# Reading the interface between a minibinder and an AsnC family regulator

Let us begin with a phenylalanine. It sits at the end of a strand in our target, an AsnC family transcriptional regulator from Verrucomicrobiota, where strand, helix and loop residues form one binding site.

Here is the target: MEKLLKLITDGEALSTEQMGKILGLTRDELDAEFQKLIDANILLGWRAVLNPDVDDSMVHAAIELRINPERDGGFDKLAQRISKFDQVDSCFLMSGAYDLLLFVKAKSLRGVASFVYEKLATIGGVTSTATHFFLKTYKQQGFIIQKDSANGDRLMYSP

And here is the starting minibinder, 64 residues long: MTFEKLFEDTRNGEFSPEHAEFFEENMDEFGEFLMEKAKSGEITEIEAYEILKIAFNKTFGDYQ

Backbone model:
Amino acid sequence: MEKLLKLITDGEALSTEQMGKILGLTRDELDAEFQKLIDANILLGWRAVLNPDVDDSMVHAAIELRINPERDGGFDKLAQRISKFDQVDSCFLMSGAYDLLLFVKAKSLRGVASFVYEKLATIGGVTSTATHFFLKTYKQQGFIIQKDSANGDRLMYSP
Amino acid sequence: MTFEKLFEDTRNGEFSPEHAEFFEENMDEFGEFLMEKAKSGEITEIEAYEILKIAFNKTFGDYQ
């Protein structure tokens, strides 16, 4: 289990065959180890991490929420409701000046506006929002997005 | 209202209900207008996004 976790979290796209060879496991044994991770709620899912330049039409934003806790369930109930919206990629309970931090995405500025106005502002308990747009992503999910150019390449050209 | 007037007024801290209504109707195009100003070097990219953030939150954010 620990060795399999290390392989799948190292960021390399290994095939099932490659993982089996590294771990010394048959296909059936490897499948059983994966099922253990799923059953334990340790492996939540799979997601490719893509360079944002692939689809630069998406609008990404961070939204700070201030909320009044509901009498029953406090922050958790409201956060769970908010987390179910498809626009929400992440939802965090925060210490400090605001209560929830959302990372959201939409196909347009109007998409973000509609989410704020139609979904967030209409929830009982949400008292204010503040929206911040992402300018540039340097690193995401452990992957560096913007790599330094090698000065030598430009100057050696000569090409 | 024009995109240039919305830009200048927002930059100067002037944002009325008329500005909000115009922004709401034209926000995607205004975003493109700001990015072109940044691309030409008239403003920085940071300033373009700051103007967009101000207009957005004055139009759609709750009052602080």

Every structure and every effect on binding comes from a computer model's assessment of the interface, not from measurement.

We compare each candidate with the reference, the best design so far, and carry a substitution forward only if it improves on that reference. Substitutions are always in the binder, and residues numbered above 100 are always the target's.

## The target's strand and the hydrophobic patch beside it

We start with D62T, in the binder's tail, where the aspartate grazes target residues T127, S128 and T129. The predicted verdict: inconsequential. The threonine rests against S128 and makes a backbone hydrogen bond with T129, but the closer contact brings no evident benefit.

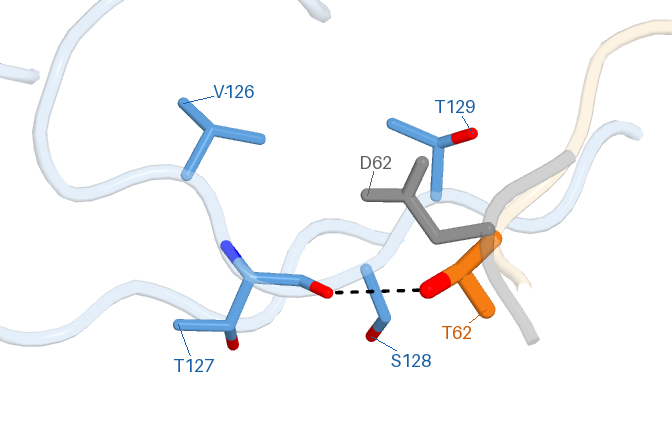
D62T beside target residues V126 to T129, with the old side chain in gray, the new one in orange and the target in blue. The close-ups each come from a single predicted structure, whose polar contacts are dashed; the text goes by what most predictions agree on, which may be fewer bonds.

N57Y changes an asparagine in the binder's helix 3 that lies against T131 and hydrogen-bonds to its backbone. With this substitution, predicted affinity falls steeply. The candidate cannot be placed reliably on the target. Probably the ring is too bulky to stand in for a small amide so near the strand.

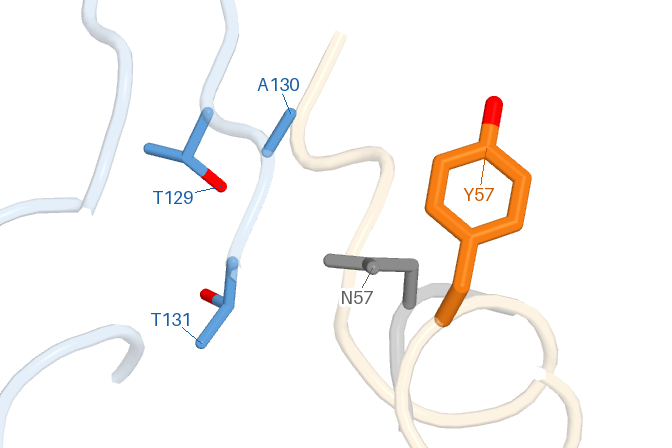
N57Y, shown with target residues T129, A130 and T131.

Next door, F56Q replaces a ring nestled among V112, A113, T131 and our opening phenylalanine, F133. This binder is predicted to underperform the reference by a wide margin. No trustworthy arrangement of the complex emerges, plausibly because a polar amide is costly to bury in a largely hydrophobic patch.

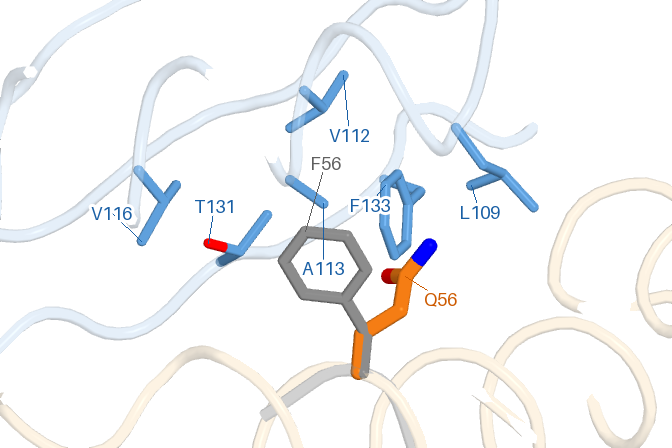
F56Q laid onto the earlier design's pose, among target residues including V112, A113, T131 and F133.

F56M offers methionine to the same four neighbours. The computed verdict: detrimental, though less so than glutamine. Again the binding geometry is uncertain. Hydrophobic character may count for something, but the patch seems to want the ring's size and shape too.

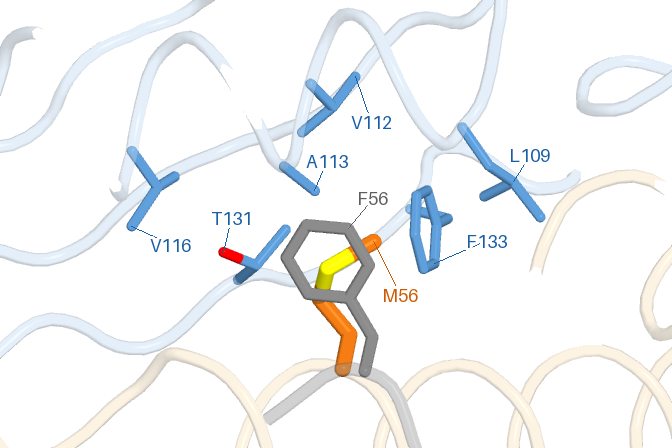
F56M among target residues including V112, A113, T131 and F133.

## Across the target's helix and strand

In the binder's helix 2, M27I alters a methionine that contacts L109, R110 and A113. Modelled affinity rises, and this candidate becomes the reference. Isoleucine keeps L109 and R110 but gives up A113, so contacts alone do not explain the gain. Perhaps a less flexible side chain loses less freedom on binding.

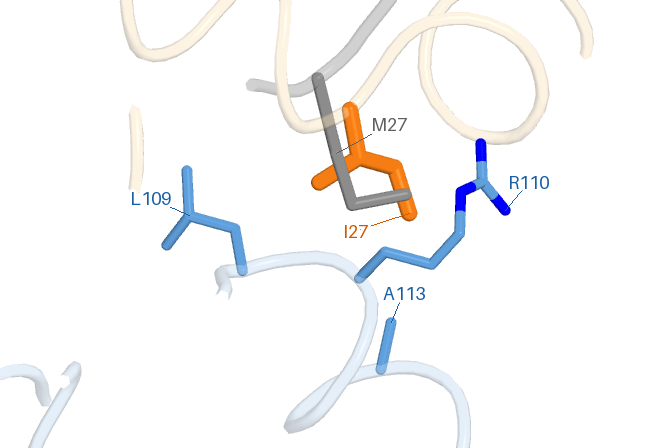
M27I facing target residues L109, R110 and A113.

K53L takes us back to helix 3, where the lysine only skims T131, H132 and F133. The leucine version is expected to bind less well than the reference. It skims the same three residues, leaving the loss unexplained.

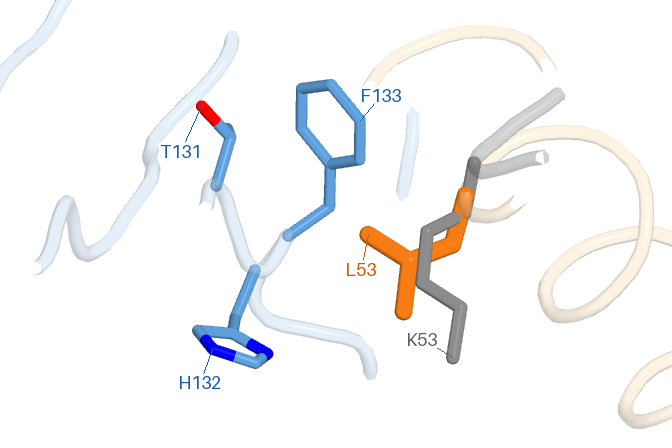
K53L alongside target residues T131, H132 and F133.

N57Q adds one carbon to the side chain that now touches A130 and T131 and bonds to the T131 backbone. The prediction comes back unfavourable. Glutamine keeps A130 but bonds to the T129 backbone instead, while the binder's K53 gains a hydrogen bond to H132. Together with the tyrosine result, this suggests that asparagine's short reach to T131 matters.

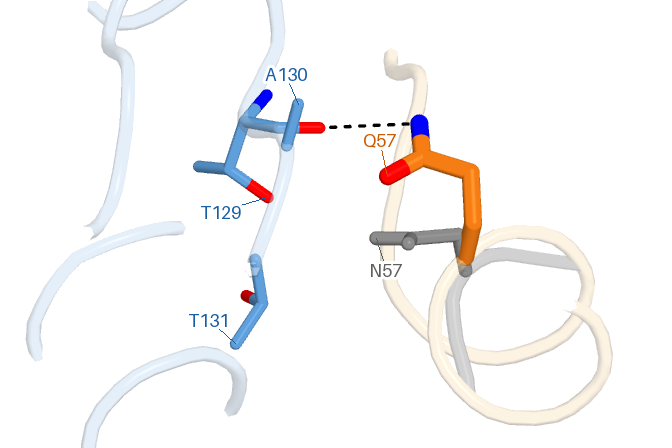
N57Q next to target residues T129, A130 and T131.

E25D shortens a helix 2 residue whose backbone hydrogen-bonds to R110. Predicted affinity holds steady. The bond persists, as we might expect when it does not involve the altered side chain.

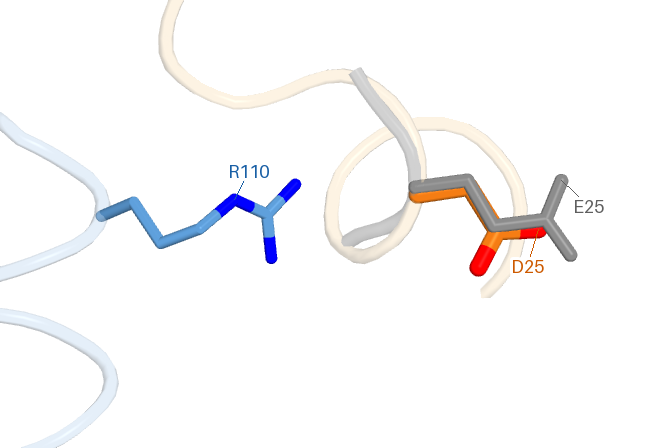
E25D near target residue R110.

D28G removes an aspartate side chain that hydrogen-bonds to the backbone of L109 and R110. In the model, this binder falls short of the reference. Glycine loses both bonds and merely brushes Y157. The aspartate probably caps the start of the target helix, where free backbone NH groups welcome a carboxylate.

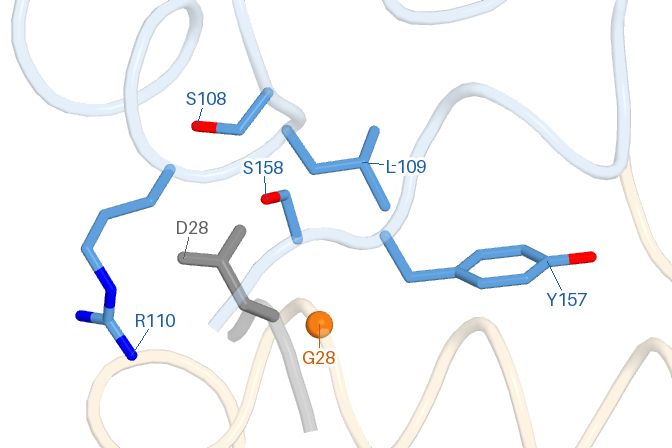
D28G with target residues S108 to R110, Y157 and S158.

Out in the tail, Y63E replaces a tyrosine resting on S128 and T129. The computed effect: negligible. Glutamate finds no lasting contact, so the ring apparently contributes little in this reference.

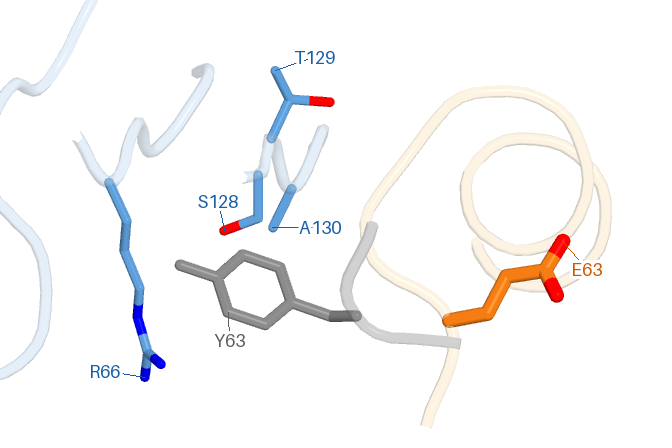
Y63E near target residues S128, T129 and A130.

N26S modifies a helix 2 asparagine that only just reaches R110. Expected affinity stays about level. Serine makes the same glancing contact, consistent with a position at the edge of the interface.

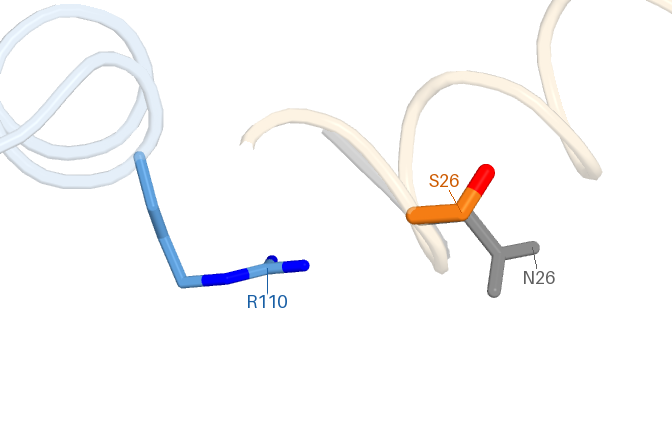
N26S beside target residue R110.

## Around H132 and R110

K53I revisits the lysine that skims T131, H132 and F133. This binder is predicted to match the reference. Isoleucine settles against F133, while the binder's F56 loses a contact it has with V116 in the reference. The two changes may cancel.

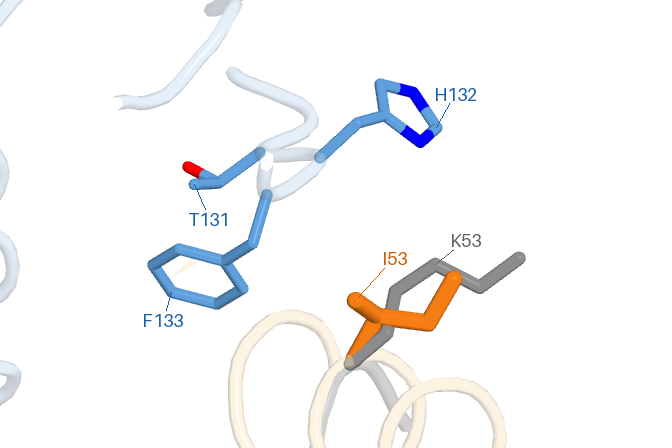
K53I facing target residues T131, H132 and F133.

K53Y puts a ring in place of that same loosely engaged lysine. The predicted verdict: beneficial, and we have a new reference. Tyrosine lies against T131 and H132. Since neither leucine nor isoleucine helps, the advantage probably comes from a broad aromatic face covering the strand, rather than from hydrophobicity alone.

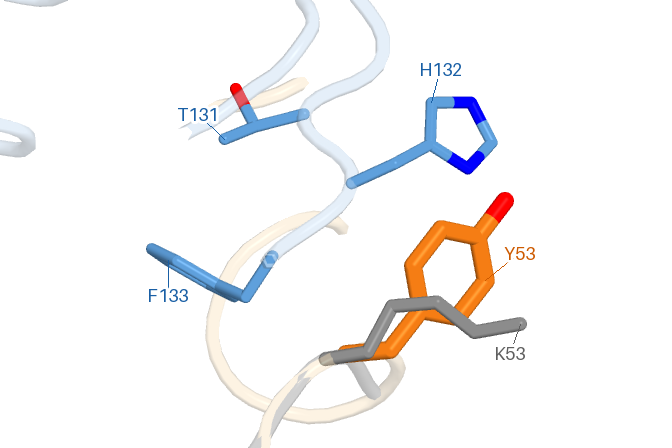
K53Y with target residues T131, H132 and F133.

E24F changes a helix 2 glutamate that bonds to R110 through its backbone. Computed affinity climbs, and the substitution joins the reference. The backbone bond survives, and the new ring reaches Y117. That added aromatic contact is the likely source of the gain.

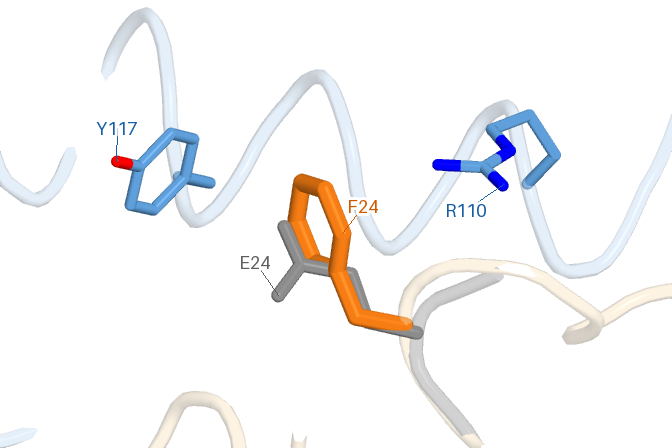
E24F with target residues R110 and Y117.

## The loop at L135

E45D trims a helix 3 glutamate in faint contact with L135. The model's call: no appreciable difference. Aspartate keeps both the charge and the faint contact, so the target presumably sees little change.

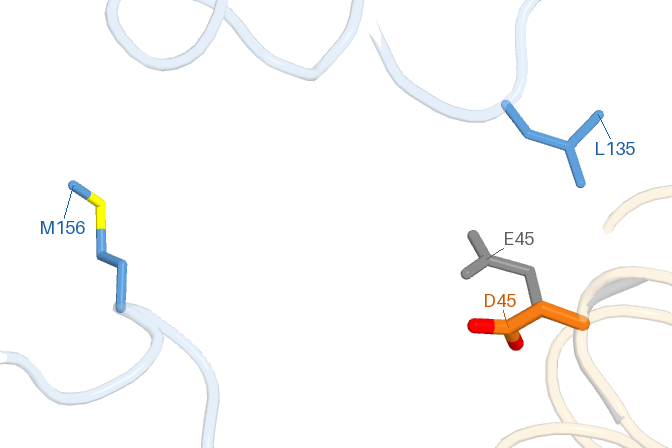
E45D near target residues L135 and M156.

Y49A strips away a helix 3 ring that leans on F133 and L135. Predicted affinity is essentially unchanged. Alanine still meets L135 but no longer F133, a loss perhaps tolerated because the binder's L52 and F56 also cover F133.

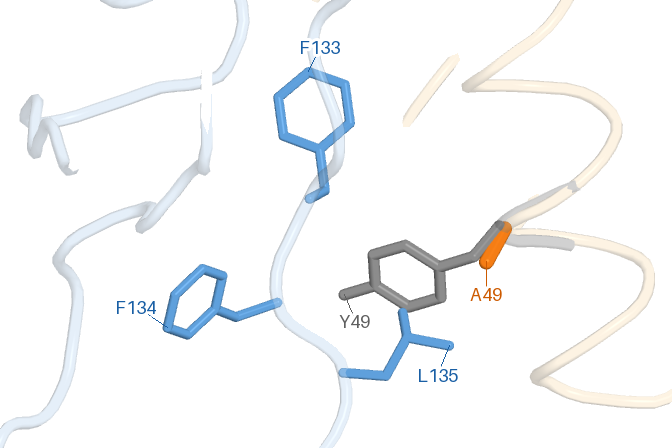
Y49A opposite target residues F133, F134 and L135.

I46M exchanges another helix 3 residue that sits against L135. The methionine binder is modelled as level with the reference. It touches L135 too, suggesting that either hydrophobic shape will serve.

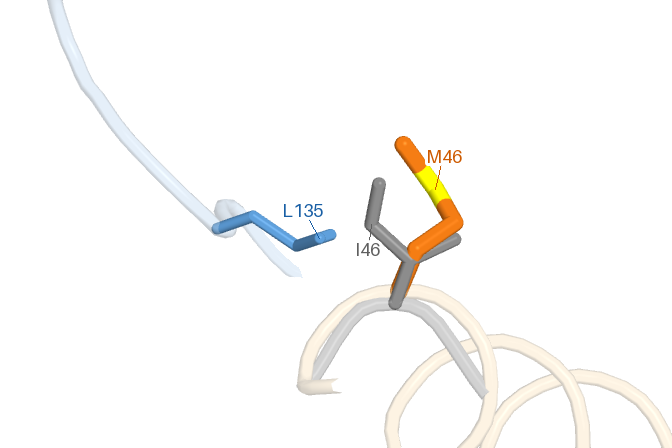
I46M beside target residue L135.

## The tail and helix 2 contacts

Y63H returns us to the tail, which is more closely engaged in the current reference. Here the tyrosine contacts A121 and V126 through T129, pairs backbones with T127 and hydrogen-bonds to T129. The predicted verdict: neutral. Histidine preserves all of these contacts, presumably because it too offers a ring with a polar group.

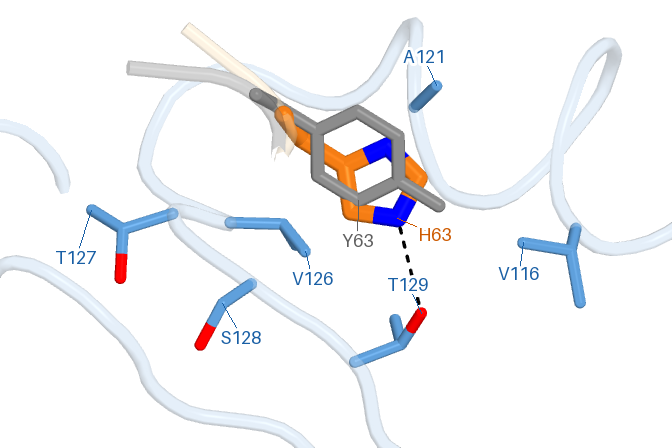
Y63H among target residues V116, A121 and V126 to T129.

I27M restores methionine where isoleucine touches L109 and R110. Modelled affinity drops, so isoleucine stays. Methionine regains A113, yet once again the extra contact does not make a better design. The preference for isoleucine, perhaps for its stiffness, holds in both settings.

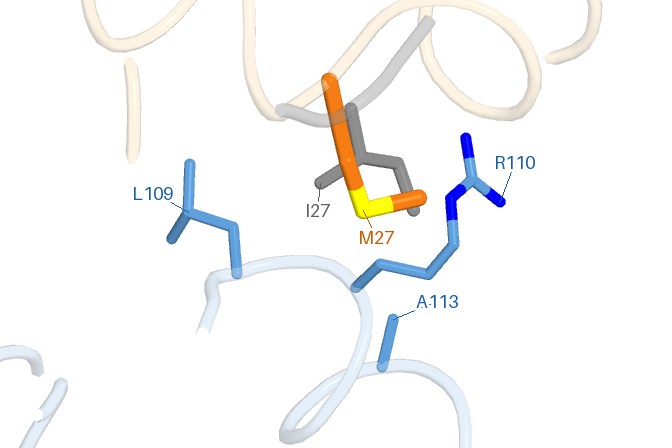
I27M facing target residues L109, R110 and A113.

## The whole interface

The best design overall carries E24F, M27I and K53Y. It is predicted to bind far better than the starting design, and its interface is modelled with confidence.

Its sequence is: MTFEKLFEDTRNGEFSPEHAEFFFENIDEFGEFLMEKAKSGEITEIEAYEILYIAFNKTFGDYQ

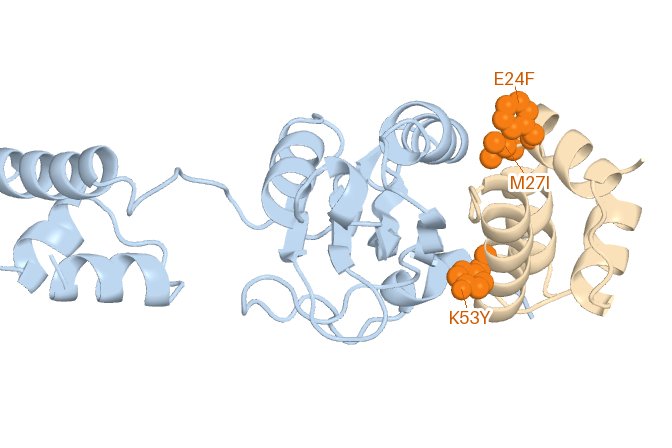
The final complex, with the target in pale blue, the binder in pale orange and the side chains changed by E24F, M27I and K53Y as orange spheres.

So what does this target want? On the binder's helix 3, the predictions favour phenylalanine at 56, bridging the target's helix and strand, and asparagine at 57, bonding to the T131 backbone. They also favour tyrosine at 53, over T131 and H132. On helix 2, they favour phenylalanine at 24 to reach Y117, isoleucine at 27 against L109 and R110, and aspartate at 28 to bond to the backbone of that same pair.

Positions 25, 26, 45, 46, 49, 62 and 63 tolerate the substitutions tried, even when some contacts disappear. What the predictions advise against is glutamine or methionine at 56, a longer or bulkier side chain at 57, glycine at 28, leucine at 53 and methionine at 27. Overall, they favour well-fitted rings on the target's hydrophobic and aromatic surfaces, and short polar side chains where its backbone is exposed.